# Nanobody variants against the repressor YvoA

The target was the HTH-type transcriptional repressor YvoA.

Target sequence: MILNLDFNSDKPIYIQIREEIIKSIAKGDLEINESLPSVRALADEIGINLHTVSKAYNLLKDEGYINIDRRKGAIVNNLPIKKEESNFNNIKEQIELLVAESYLKGIEKDEFIDLCENYFKMYEVKK

Starting nanobody, numbered sequentially along the chain: EVQLLESGGGEVQPGGSLRLSCAASGFTFSDYYMSWYRQAPGKQREWVSTITTNGVTYYAESVKGRFTISRDNAKNTLYLQMSSLRAEDTAVYYCARHEGGNGIVLVNRPLVWGQGTLVTVKP

All structures and effects on binding here are a prediction model's estimates, and none was measured.

## 1. V56E

Binder V56, in CDR2, rested against target K27 and D29. Swapping it for glutamate ranked far worse, so the starting design remained the parent. The variant could not be placed reliably on the target. Repulsion from D29 may have outweighed any attraction to K27.

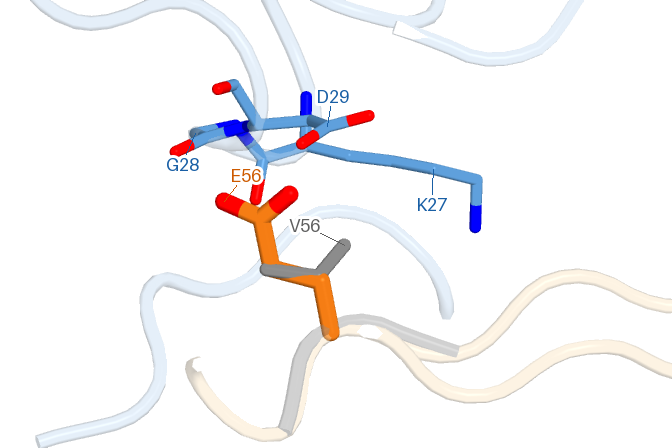
V56E laid onto the parent's pose, with the old side chain in gray, the new one in orange and target K27, G28 and D29 in blue. Dashes in these pictures mark polar contacts in a single prediction; only those that persist from model to model count as bonds in the text.

## 2. L106D

In CDR3, binder L106 packed against target L3, E45 and I46. Aspartate was predicted to weaken binding and was dropped. No dependable pose emerged, but a short, acidic side chain would probably suit neither the hydrophobic neighbours nor the charge of E45.

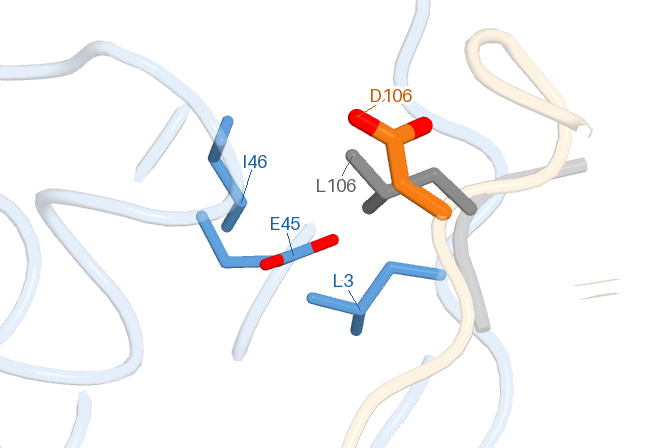
L106D beside target L3, E45 and I46.

## 3. V56W and L106K

This step put tryptophan at binder V56, next to target K27 and D29, and lysine at binder L106, next to target L3, E45 and I46. The pair gave a large predicted loss and was discarded. Its binding geometry was uncertain. Excess bulk at 56, a charge against hydrophobic residues at 106, or both could have been responsible.

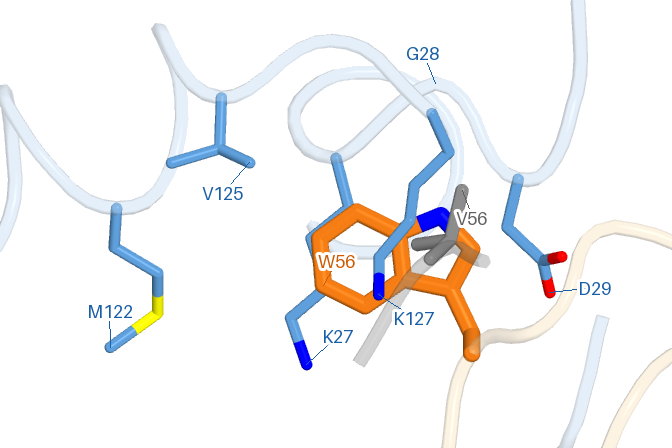
V56W with target K27, G28, D29, M122, V125 and K127.

## 4. T52I and V56L

Binder T52 only grazed target D29, while its CDR2 neighbour V56 lay against target K27 and D29. With isoleucine and leucine in their places, the design ranked worse, and the parent stood. There was no trustworthy pose to inspect. The larger side chains may have fitted this polar surface poorly, though neither swap was tested alone.

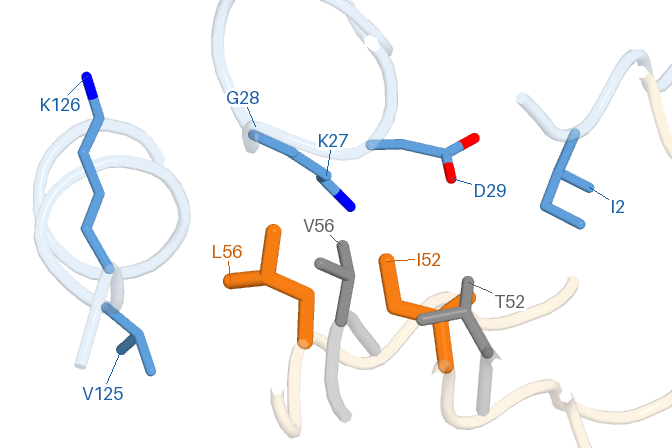
T52I and V56L near target I2, K27, G28 and D29.

## 5. N54K

Binder N54, in CDR2, made only glancing contact with target E31 and K126. Lysine was predicted to strengthen binding, and this variant became the parent. K54 formed salt bridges with target E31 and E34. Its length and positive charge likely let it engage an acidic loop that asparagine had hardly reached.

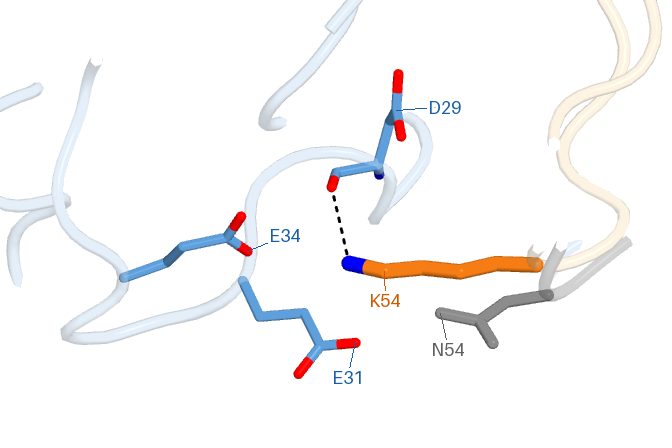
N54K with target D29, E31 and E34.

## 6. G100K and G101K

Two CDR3 glycines became lysines: G100, which had no stable target contact, and G101, which brushed target E45. The result was a predicted gain, and both swaps were carried forward.

Binder K101 lay against E45, K100 still had no steady partner, and binder Y33 lost its hydrogen bond to the backbone of target M1. Positive charge near an acidic residue may have helped, as might a less flexible loop. The gain could not be assigned to either lysine alone.

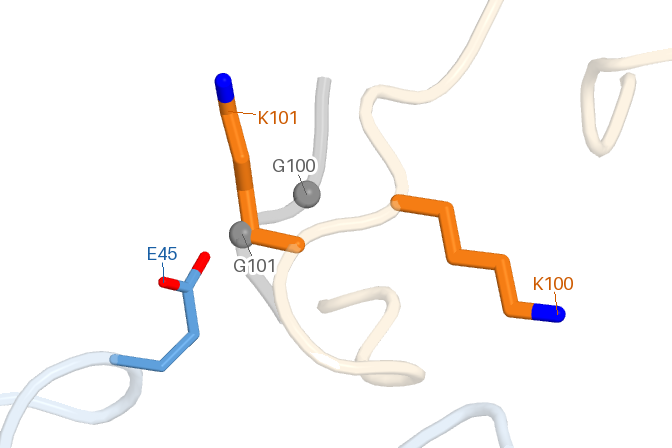
G100K and G101K with target E45.

## 7. Y58W

Binder Y58, in CDR2, packed against target I2, K27 and D29 and hydrogen-bonded to S24 and D29. Tryptophan ranked better and joined the parent. W58 gave up those hydrogen bonds and lay across target I2, K23, S24 and K27. The broader ring probably covered I2 and the nonpolar stems of the helix lysines well enough to repay the lost polar contacts.

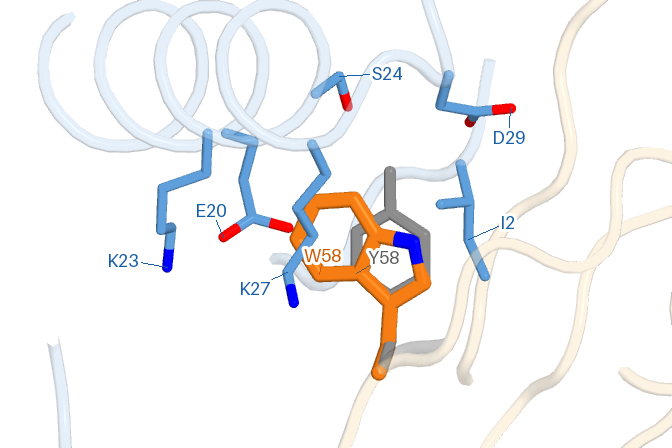
Y58W among target I2, K23, S24, K27 and D29.

## 8. W58D and I104L

Aspartate replaced binder W58, which covered target I2, K23, S24 and K27, and leucine replaced CDR3 residue I104, which touched target P37, L42 and E45. Together they were predicted to weaken binding greatly, and neither was kept.

D58 made a salt bridge with K27 but sat near the like charge of target E20. L104 traded P37 for target L3. Binder T52 gained contact with target I2, while binder V105 and V107 lost it and binder N102 left target A41. Removing the ring was a plausible cause, although the swaps were not separated.

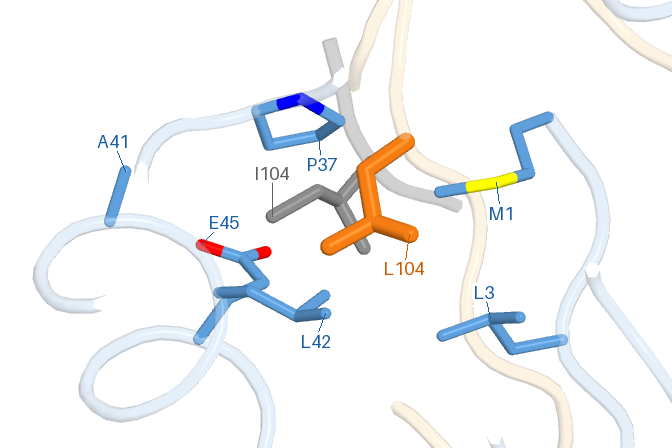
I104L with target L3, P37, L42 and E45.

## 9. Y33H and N102Q

Binder Y33, in CDR1, hydrogen-bonded to target D29, and binder N102, in CDR3, leaned on target A41. The double swap ranked worse and was set aside.

H33 only skimmed target M1, and Q102 found no lasting contact. Binder T52 picked up target I2 and D29, but binder K101 came off target E45 and V107 off I2. Losing either original side chain's contact could have accounted for the result.

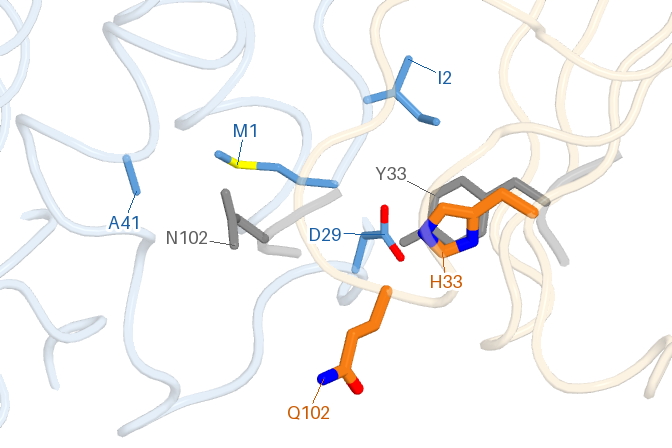
Y33H and N102Q with target M1, I2, D29 and A41.

## 10. W58Q

Binder W58, spanning target I2, K23, S24 and K27, was changed alone to glutamine. The predicted loss was large, so tryptophan stayed. Q58 retained only I2. Binder T52 gained contact with I2, but binder V105 and V107 lost it, and K101 left target E45. This suggested that the ring both covered the helix and helped seat CDR3.

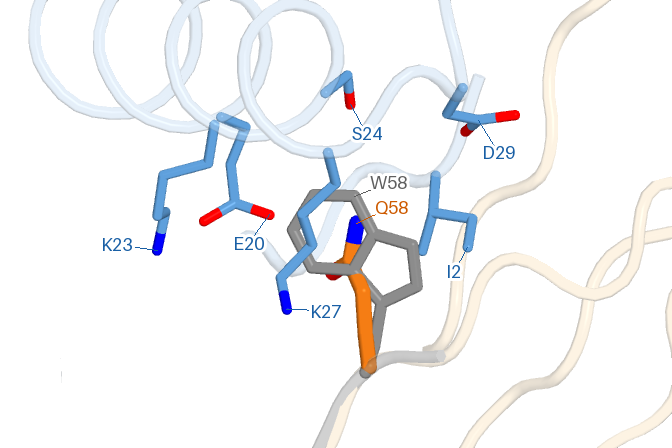
W58Q with target I2, K23, S24 and K27.

## 11. I104V

Binder I104 sat against target P37, L42 and E45. Shortening it to valine left the ranking essentially level, and the parent was retained. V104 touched target M1, L3 and L42. Binder N102 gained packing and a hydrogen bond with E45, while binder L106 lost contact with it. The patch apparently accommodated a smaller hydrophobic residue by exchanging contacts.

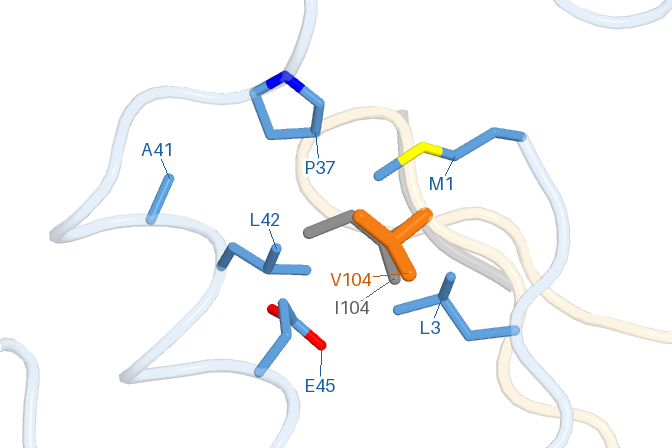
I104V with target M1, L3, P37, L42 and E45.

## 12. N102V

Binder N102, which rested on target A41, became valine. The swap was predicted to weaken binding and was not adopted. V102 lost A41 and scarcely reached target P37. Its branched shape may have suited the loop poorly. Since glutamine had also lost A41 in step 9, asparagine's particular geometry perhaps mattered more than polarity alone.

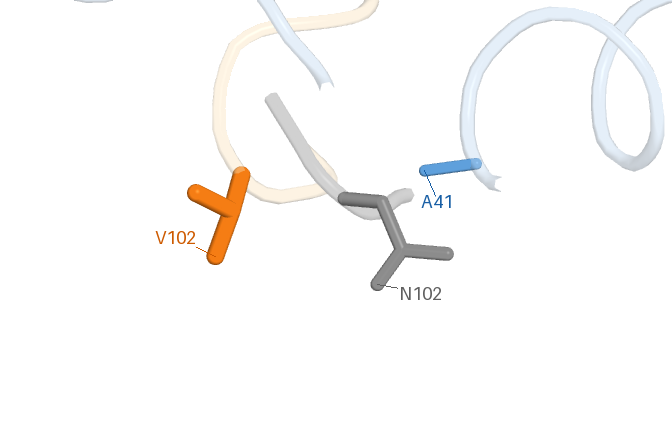
N102V beside target A41.

## 13. Y33H and I104K

Histidine replaced binder Y33, the hydrogen-bond partner of target D29, and lysine replaced binder I104, which met target P37, L42 and E45. The variant ranked far worse, leaving the parent unchanged. The complex could not be modelled with confidence. Y33H had also appeared in the milder loss of step 9, so a charge in the largely hydrophobic site at 104 was a reasonable suspect, though it was never isolated.

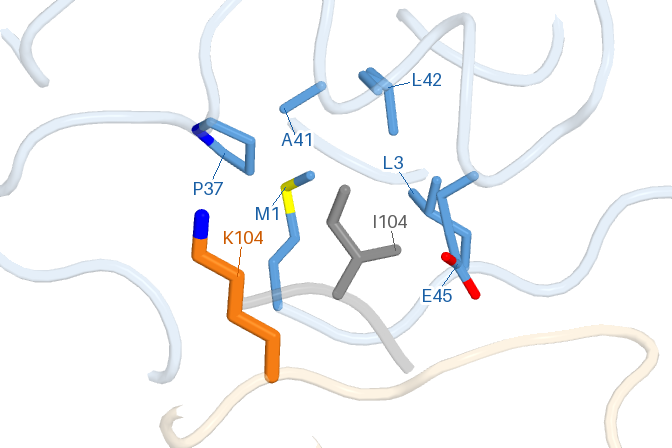
I104K laid onto the parent's pose, with target L3, P37, L42 and E45.

## 14. G103P

Binder G103, in CDR3, shared a backbone hydrogen bond with target M1. Proline brought a predicted loss, and glycine was kept.

P103 lacked that bond but packed against target M1, L3, P37, L42 and E45. Binder N102 now bonded to the M1 backbone, and binder I104 to the backbones of M1 and L3. Meanwhile, binder K101, N102 and I104 lost their respective contacts with target E45, A41 and P37. Proline is rigid and has no backbone NH, and it probably forced a rearrangement that cost more than the new contacts returned.

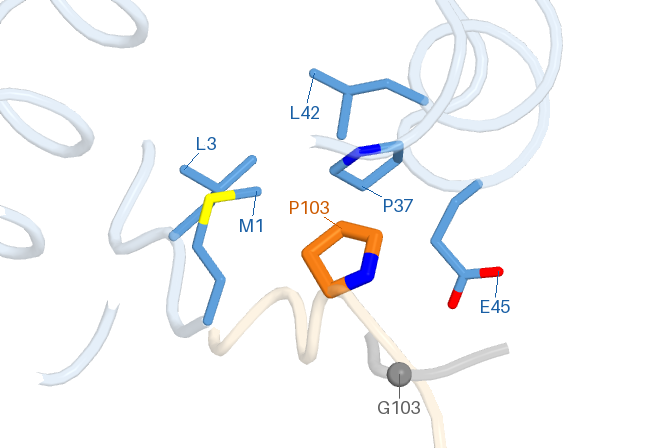
G103P, with the parent laid onto the new pose, beside target M1, L3, P37, L42 and E45.

## 15. W58M

Methionine took the place of binder W58 against target I2, K23, S24 and K27. It ranked worse and was not carried forward. M58 held only I2, although binder R109 gained a hydrogen bond to the backbone of target I46. A flexible hydrophobic chain seemingly could not replace the ring's coverage of the helix.

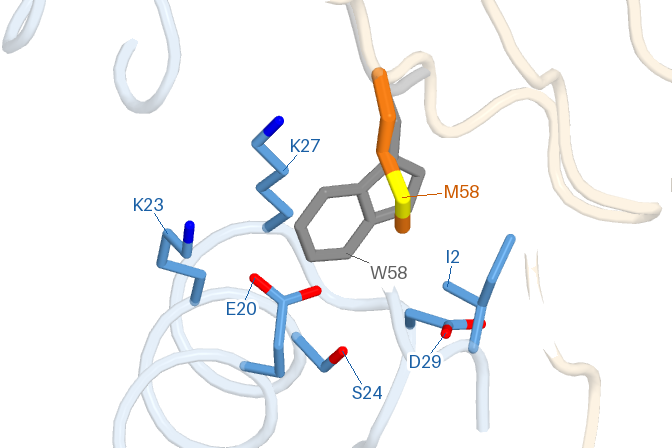
W58M with target I2, K23, S24 and K27.

## The resulting design

The best design was the parent from step 7, carrying N54K, Y58W, G100K and G101K. It ranked far better than the start, and its interface was predicted with moderate confidence.

Final sequence: EVQLLESGGGEVQPGGSLRLSCAASGFTFSDYYMSWYRQAPGKQREWVSTITTKGVTWYAESVKGRFTISRDNAKNTLYLQMSSLRAEDTAVYYCARHEKKNGIVLVNRPLVWGQGTLVTVKP

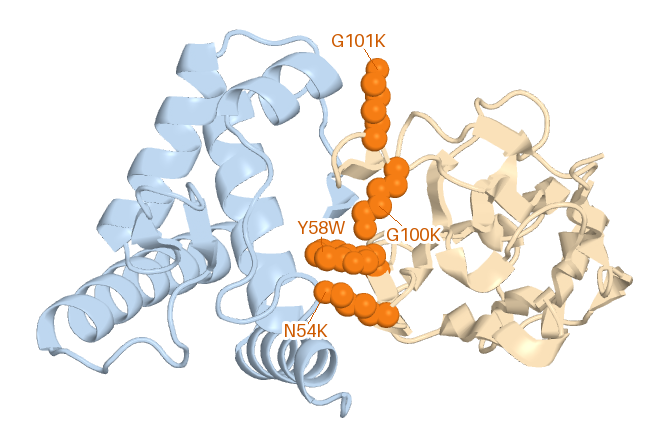
The final complex, with the target in pale blue, the binder in pale orange and side chains that differ from the start as orange spheres.

## What this target wants from a binder

The predictions favored a CDR3 that paired with the target's N-terminal strand, through backbone hydrogen bonds from binder G103, V105 and V107 to target M1 and L3. Alongside it, they favored hydrophobic side chains facing the patch around target L3, L42 and I46: isoleucine or valine at binder 104 and leucine at 106. Asparagine at 102 and glycine at 103 ranked above the alternatives tried.

In CDR2, the preference was for a broad aromatic ring at 58, with tryptophan best, and for lysine at 54 beside target E31 and E34. The CDR3 lysines at 100 and 101 were favored as a pair. Every variant that changed binder Y33 or V56 ranked lower, though only V56E was tested alone.

The predictions argued against acidic residues at binder 56 or 106, loss of the ring at 58, valine at 102 and proline at 103. Less certain evidence, from paired swaps, also counted against extra bulk at 56 and lysine at 104 or 106. Positive charge appeared useful beside the target's acidic residues, provided it did not displace hydrophobic packing.